Q: The most distinctive residue of this site is a glutamate on a helix, a lone negative charge among small and greasy neighbours. The target is an ATP-cone domain-containing protein from a Candidatus Jorgensenbacteria bacterium, and the binder is a nanobody. What should I know before the sequences?

A: Structures and outcomes alike come from computation here; nothing has been measured, and whether any design really binds is unknown. Residues are numbered sequentially along each chain, not by an antibody scheme.

Q: Here are the two chains.
Target: MAHLVIKRDGTQEPFDVGKIRHAIEAAAMEAKLSGERVAELVRDVSAVALECAGGRDEISTTELRDAILKELDVVEPFAAEAWRQHDRARRSWV
Starting nanobody: DVQLQASGGGSVQAGGSLRLSCVASQNISSFIFMGWYRQVPGSQRERVALILRSGTLYAGSVEGRFTISRDNAKNSIYLQMNNLKPEDSAVYYCRAYDGNDYWGQGTQVTVSS

Here is the predicted structure of the unmutated complex.
């Protein structure tokens, strides 16, 4: 499991699954999904993100975001689009 | 009640190949991911390869040598292991995740120099 996240400016912070879950939740809510669907996406996509971070000491925020978006594009494209809209507005959840 | 049956392990010389199979008792298209993990005595299980709805992932130590694949019609995943090294020796486990974790019994791979 990665212990550190490498941010875009090169600084490091501890890996925090809570931030990942919050970001997925926010994207799913912005896409106006039902509460049940939001909970499913948070559980399932965060599990994918955790596995992507596994087996390594560190992972970049870019790499982590790309893995999450790849999975969302397949399972819930509206949430992926909501996330990308936040990126274009220079507001990053991760 | 998901059951996973892993097979295909064995003994080979370094540089050899093996193909692992994992058969699930139900339709595998419903899983969030499936994959292969390995464990040597005294160590934690480590991820070897994962197959997601969005693609595949490999441990750095096996990338380029191992290939995970899926056959939905046979409810199976596979791990093609080429150019095997002694450090690949381990018990290999199949995993499936659908919100709950399911693990197979494991299959031993032994690579001799």
């Amino acid at each position: 499991m990665a212990h550190l996240v490498i941010k875009r400016d090169g600084t490091q912070e501890p890996f925090d699954v809570g931030k990942i879950r919050h970001a997925i939740e926010a994207a799913a809510m912005e896409a106006k999904l039902s509460g049940e669907r939001v909970a499913e996406l948070v559980r399932d996509v965060s599990a994918v993100a955790l596995e992507c971070a596994g087996g390594r000491d560190e992972i970049s925020t870019t790499e982590l975001r790309d893995a999450i978006l790849k999975e969302l594009d397949v399972v819930e494209p509206f949430a992926a689009e909501a996330w990308r809209q936040h990126d274009r507005a220079r507001r990053s959840w991760v | 009640d998901v059951q996973l049956q892993a097979s295909g392990g064995g003994s080979v010389q370094a540089g050899g190949s093996l193909r692992l199979s994992c058969v699930a008792s139900q339709n595998i298209s419903s899983f969030i991911f499936m994959g292969w993990y390995r464990q040597v005595p005294g160590s934690q299980r480590e991820r070897v390869a994962l197959i997601l709805r969005s693609g595949t992932l490999y441990a750095g130590s096996v990338e380029g040598r191992f290939t995970i694949s899926r056959d939905n019609a046979k409810n199976s995943i596979y791990l093609q292991m080429n150019n095997l090294k002694p450090e690949d020796s381990a018990v290999y486990y199949c995993r499936a995740y659908d919100g709950n974790d399911y693990w197979g019994q494991g299959t031993q791979v032994t690579v001799s120099s």
Where does the nanobody sit?

A: The glutamate is the target's E51. In the starting model the binder's R95 (CDR3) forms a salt bridge with it, framework Y37 and R47 hydrogen-bond to it or its backbone, and F33 (CDR1) and L50 (CDR2) pack against it. Around it, binder I32 meets the target's D44, Y97 meets A47, L52 meets V48, L57 meets C52, and S54 meets K70 and E71.

Q: The first design is F33V/Y97F, in CDR1 and CDR3. How does it fare?

A: It is predicted to bind worse, so the starting nanobody remains the working design. F33 packs on the target's A47 and E51; V33 only grazes E51. F97 still packs on A47. R47 gains a salt bridge with E51, but Y37's hydrogen bond to E51 and L52's contact with V48 disappear. Valine's smaller size probably leaves CDR1 short of contact, though the two substitutions aren't separated.

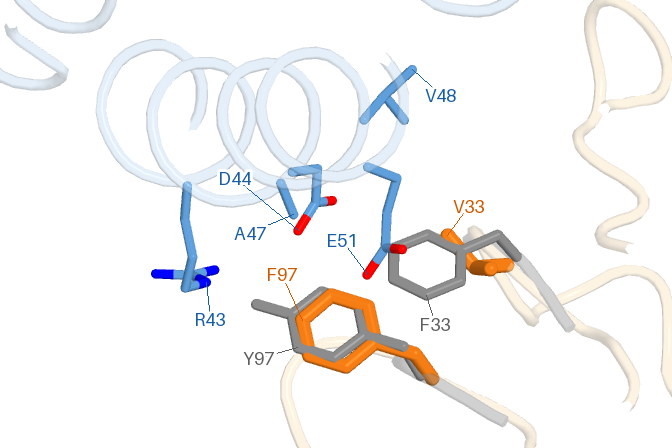
F33V/Y97F in close-up, old side chains gray and new ones orange, with target residues R43, D44, A47, V48 and E51 in blue. Throughout, dashed lines are the polar contacts of just the one model drawn; the text goes by what most predictions agree on, which may be fewer bonds.

Q: Next, T56S/L57I, neighbours in CDR2?

A: Predicted affinity falls, and neither substitution is kept. Position 56 has no steady target contact before or after, and I57 packs on the target's C52 just as L57 does. The contacts do not explain the drop.

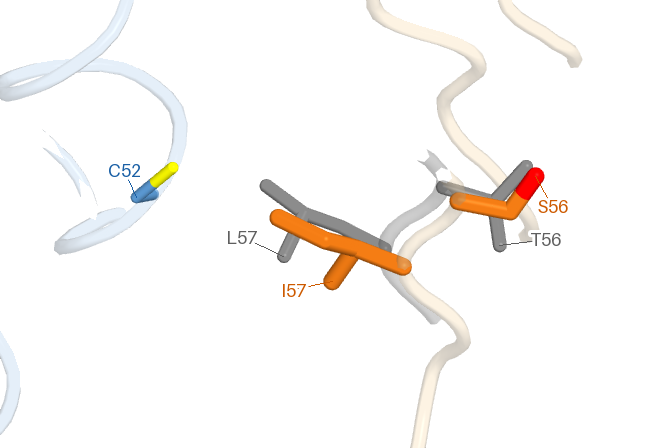
T56S/L57I in close-up, with target residue C52.

Q: What about I32P/L52G, one substitution in CDR1 and one in CDR2?

A: This ranks far lower in the predictions, and the working design stands. I32 packs on the target's D44 and L52 on V48; with P32 and G52, the model finds no binding arrangement it can trust. Glycine has no side chain to cover V48, a likely part of the problem, but the pair can't be split.

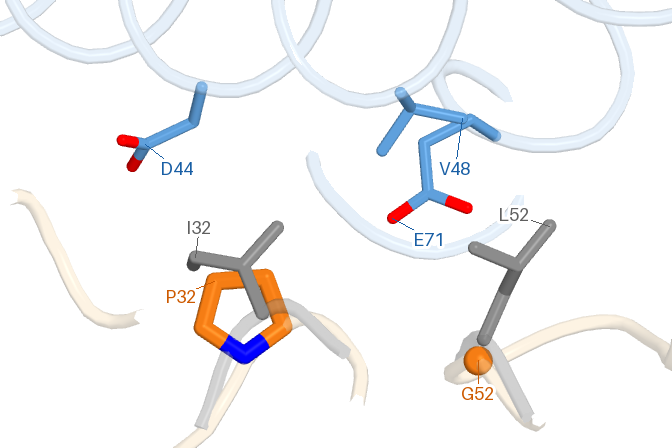
The I32P/L52G variant laid onto the earlier design's pose, with target residues D44, V48 and E71.

Q: And R53K/L57Q, both in CDR2?

A: It is predicted to be tolerated, with affinity about level, so the working design is unchanged. R53 makes only slight contact with the target's E71, V74 and V75, while K53 settles against V75. Q57 loses most of L57's contact with C52. Lysine keeps the positive charge, which may be why position 53 accepts it.

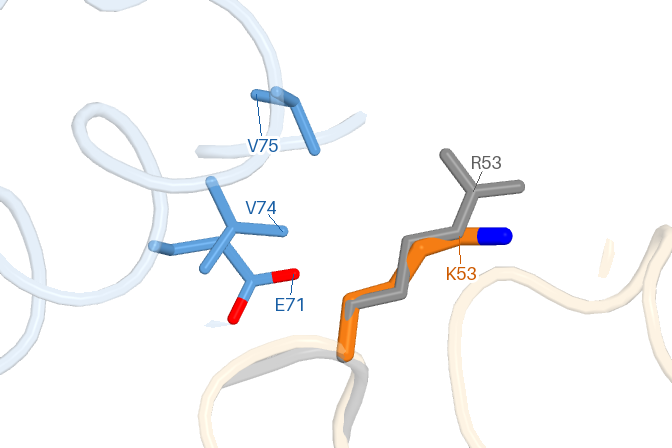
R53K in close-up, with target residues E71, V74 and V75.

Q: Now L50A/S54M/Y58L, three substitutions in CDR2?

A: Together they are predicted to strengthen binding, and all three carry forward. S54 packs on the target's K70 and E71 and hydrogen-bonds to E71 through both side chain and backbone. M54 gives that up and packs on C52, A67 and K70. A50 still packs on E51, and position 58 has no steady contact either way. Elsewhere F33 reaches V48, R47 gains a salt bridge with E51, and L52 moves from V48 to E51. Methionine's longer, greasier side chain plausibly helps, but no single substitution can be credited.

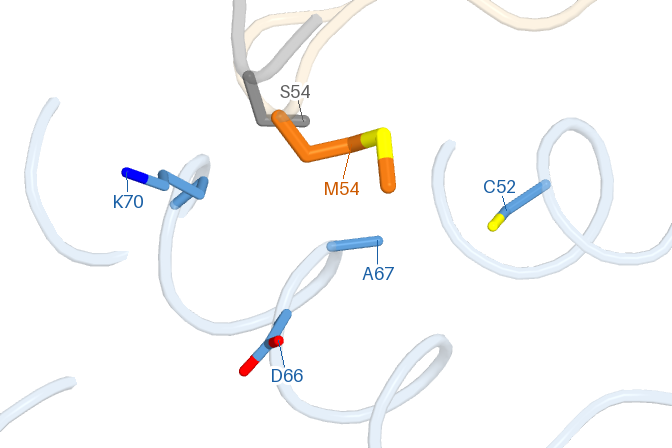
S54M in close-up, the old binder laid onto the new pose, with target residues C52, D66, A67 and K70.

Q: On that new working design, what does L57I/G99F do?

A: It is predicted to be severely damaging and is dropped. L57 packs on the target's C52, and G99 in CDR3 lies lightly against R43 and D44. With I57 and F99 the bound pose becomes unreliable. Phenylalanine is far bulkier than glycine, so crowding is a reasonable suspicion, not a demonstrated cause.

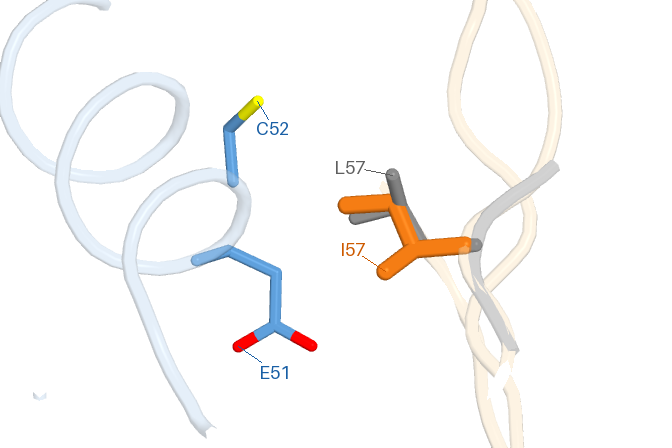
L57I, the variant laid onto the earlier design's pose, with target residues E51 and C52.

Q: R53G/L57I/Y97A?

A: Predicted affinity falls steeply, and the working design holds. There, R53 forms a salt bridge with the target's E71 and packs on E71 and V74, while Y97 hydrogen-bonds to D44 and packs on D44 and A47. G53 and A97 cannot supply those side-chain contacts, which probably contributes. No dependable pose emerges, and I57's share is unclear.

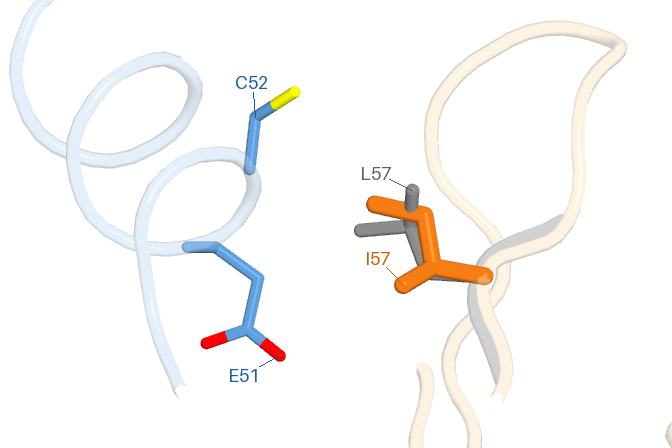
L57I, the variant laid onto the earlier design's pose, with target residues E51 and C52.

Q: Then L52S/L57Y, again in CDR2?

A: It is predicted to bind much worse and goes no further. L52 packs on the target's E51 and L57 on C52; the model can't place S52 and Y57 with confidence. Serine is smaller and more polar than leucine, so lost greasy contact is one possible reason.

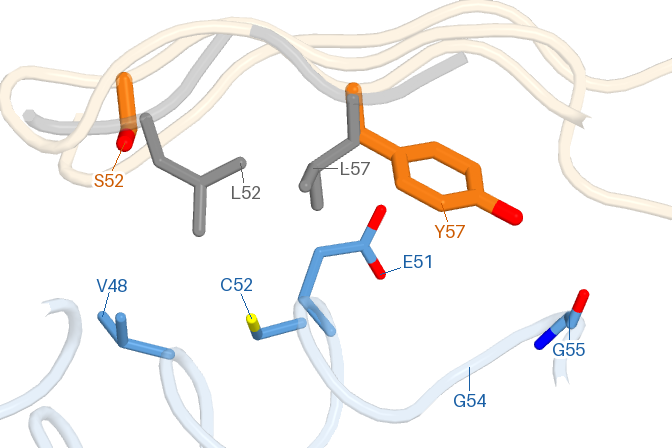
L52S/L57Y, the variant laid onto the earlier design's pose, with target residues V48, E51, C52, G54 and G55.

Q: I32P/F33R/Y97E, across CDR1 and CDR3?

A: The trio ranks far lower by prediction, leaving the working design in place. I32 packs on the target's D44, F33 on A47, V48 and E51, and Y97 on D44 and A47 with a hydrogen bond to D44. None of the replacements has a trustworthy placement. E97 would bring a negative charge towards D44, also negative, which likely hurts.

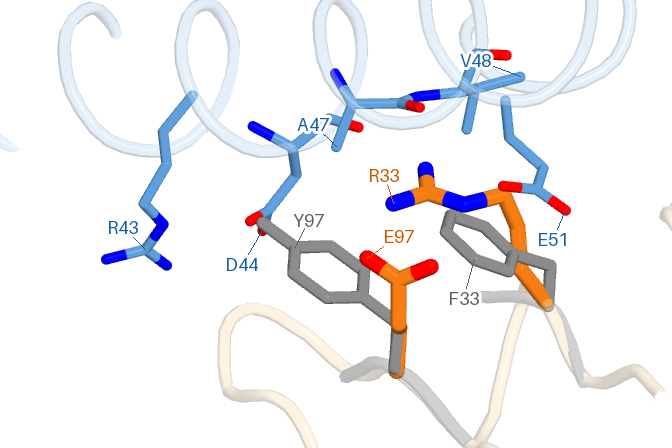
F33R/Y97E, the variant laid onto the earlier design's pose, with target residues R43, D44, A47, V48 and E51.

Q: How about L52N/R53Y/Y97I?

A: Binding is predicted to weaken greatly, and nothing is carried over. L52's packing on the target's E51, R53's salt bridge with E71 and Y97's hydrogen bond to D44 are all at stake, and the model offers no reliable replacement. Y53 lacks arginine's charge and I97 lacks tyrosine's hydroxyl, both plausible losses.

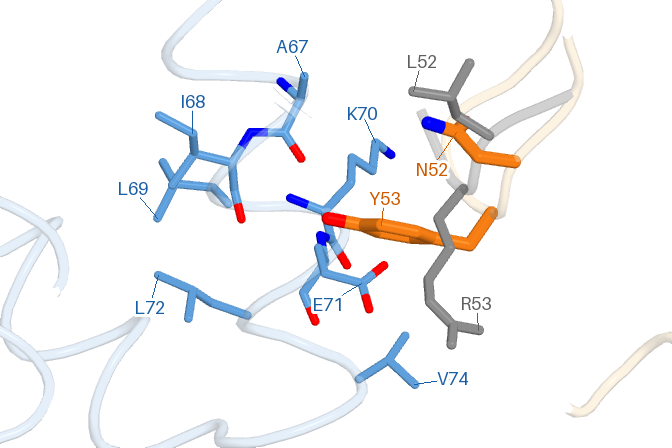
L52N/R53Y, the variant laid onto the earlier design's pose, with target residues A67, I68, L69, K70, E71, L72 and V74.

Q: L52I/L57V, two greasy-for-greasy substitutions?

A: This pair is predicted to be advantageous and joins the working design. L52 packs only on the target's E51, whereas I52 packs on V48, E51 and C52. V57 keeps L57's contact with C52. M54 also reaches D66, and the backbones of binder G60 and target G55 form a hydrogen bond. The broader contact at 52 probably helps, but V57 may matter too.

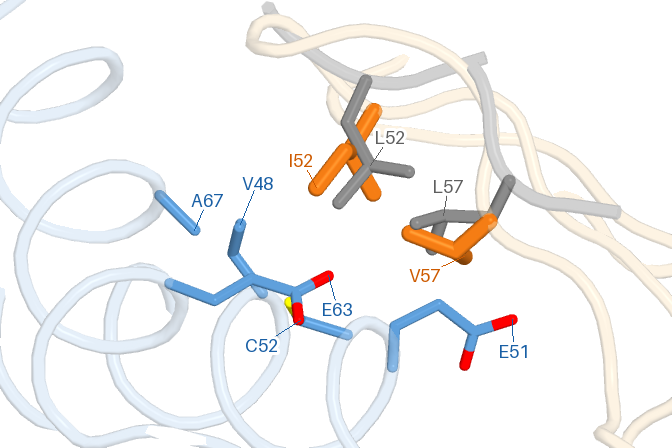
L52I/L57V in close-up, with target residues V48, E51, C52, E63 and A67.

Q: I32K/A50M, in CDR1 and CDR2?

A: It ranks far lower in the predictions and is set aside. I32 packs on the target's D44 and A50 on E51, but the variant has no pose worth reading. Opposite charge alone might have suited K32 to D44, so the contacts don't settle the cause. M50 is larger than alanine and may crowd the site.

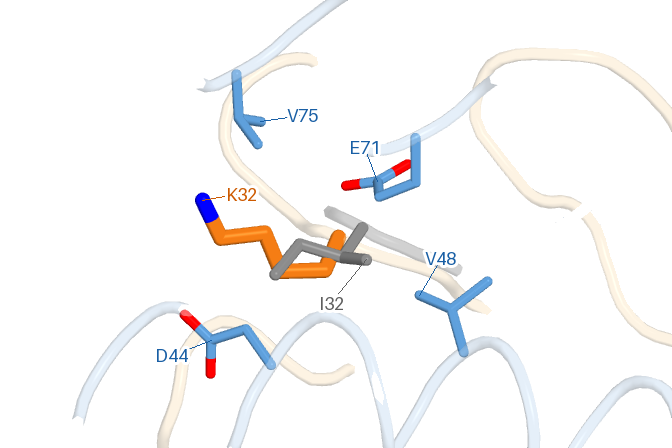
I32K in close-up, with target residues D44, V48, E71 and V75.

Q: T56P/D101T, in CDR2 and CDR3?

A: The pair is predicted to bind better, and both substitutions are kept. Neither position has a steady target contact before or after, so the interface offers no explanation, and the gain can't be assigned to either one.

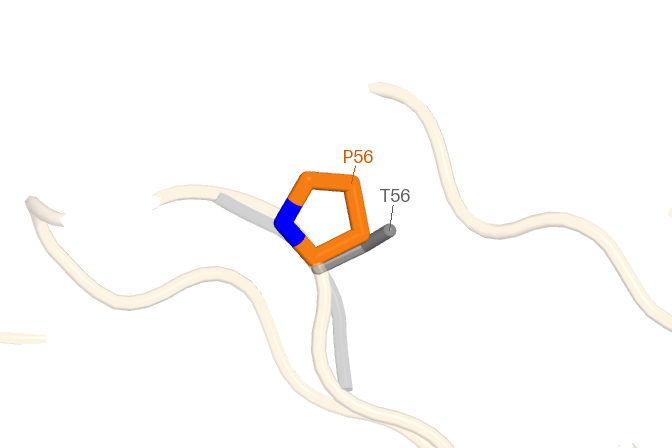
T56P in close-up, with no target residue near enough to be drawn.

Q: With those in place, A50V/R95V?

A: Predicted affinity drops sharply, and the working design stays put. V50 still packs on the target's E51, but R95's salt bridge with E51 vanishes and V95 has no steady contact. F33 loses V48, while Y37 and I52 lose their packing on E51. Valine has no charge to pair with the glutamate, the likeliest reason, though A50V is not cleared.

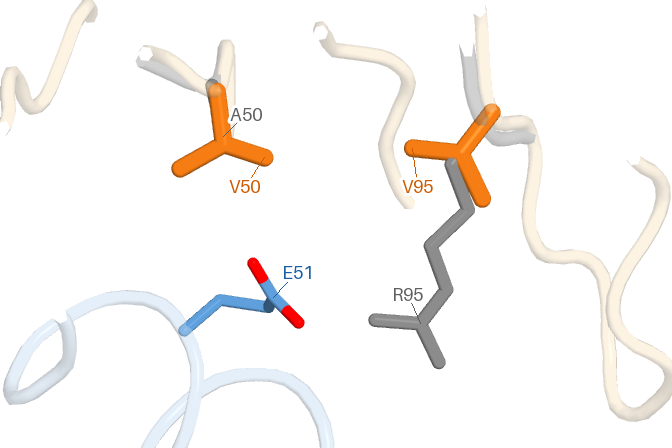
A50V/R95V in close-up, with target residue E51.

Q: A50P/M54S/L58S, all within CDR2?

A: It is predicted to be highly damaging and is not adopted. M54 packs on the target's E63, D66, A67 and K70; S54 keeps only K70. P50 still packs on E51, while S58 loses L58's slight touch on G54 and R56. R47 gains a salt bridge with E51 but loses its hydrogen bonds to the backbone of E51 and G54, and Y37 no longer packs on E51. Serine's short side chain likely costs contact, alongside whatever P50 does.

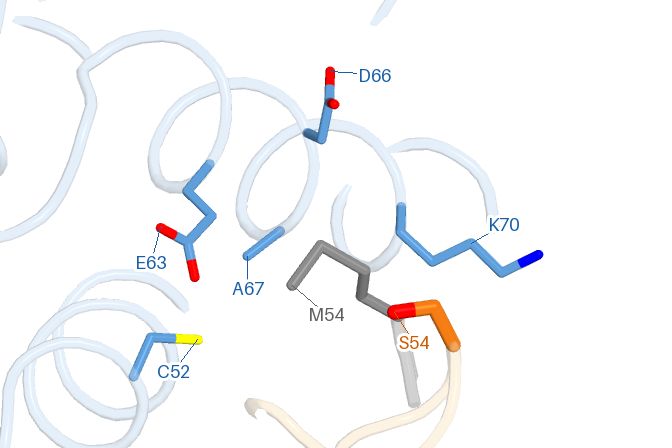
M54S in close-up, with target residues C52, E63, D66, A67 and K70.

Q: And F33Y/I52V/R95W?

A: Binding is predicted to be far weaker, so all three are rejected. F33 packs on the target's A47, V48 and E51, I52 on V48, E51 and C52, and R95 pairs with E51. The variant yields no convincing pose. Tryptophan cannot replace arginine's charge, a probable factor, but the milder substitutions at 33 and 52 go untested alone.

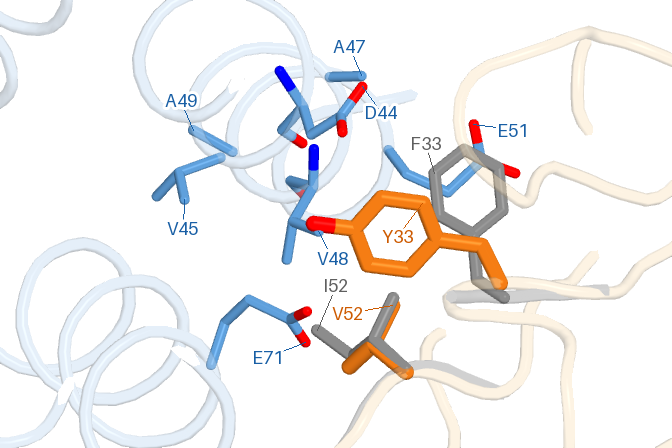
F33Y/I52V, the variant laid onto the earlier design's pose, with target residues D44, V45, A47, V48, A49, E51 and E71.

Q: Which design comes out on top?

A: The one carrying L50A, L52I, S54M, T56P, L57V, Y58L and D101T. It is predicted to bind far better than the starting nanobody, with a confidently modelled interface.
Best design: DVQLQASGGGSVQAGGSLRLSCVASQNISSFIFMGWYRQVPGSQRERVAAIIRMGPVLAGSVEGRFTISRDNAKNSIYLQMNNLKPEDSAVYYCRAYDGNTYWGQGTQVTVSS

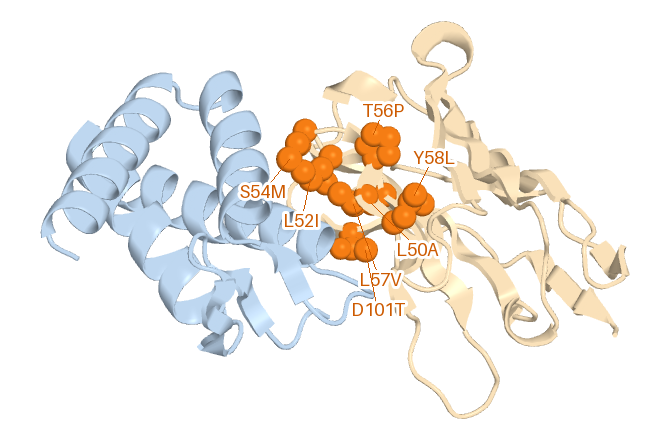
The whole final complex, target pale blue and binder pale orange, with the side chains that differ from the start as orange spheres.

Q: So what does this target want from a binder?

A: The predictions favor a positive charge at 95 to pair with the target's E51, with R47 and Y37 supporting it; both replacements tried at 95 fare badly, though always in company. They favor arginine at 53, near E71, where lysine is tolerated, and tyrosine at 97, which meets D44 and A47. Phenylalanine at 33 and isoleucine at 32 are the safest choices seen.

In CDR2, they favor a small alanine at 50, a branched greasy isoleucine at 52 over V48 and C52, and a long methionine at 54 across A67 and K70. Valine at 57 suits C52 in the best design, but isoleucine makes the same contact in designs that do worse, so that preference is uncertain.

What to avoid is polar or missing side chains at 52, loss of charge at 95, and a negative charge at 97 facing D44. Most of these substitutions were modelled in groups, so each lesson is a lead to test singly. The gain with P56 and T101 is a reminder that contacts don't explain everything.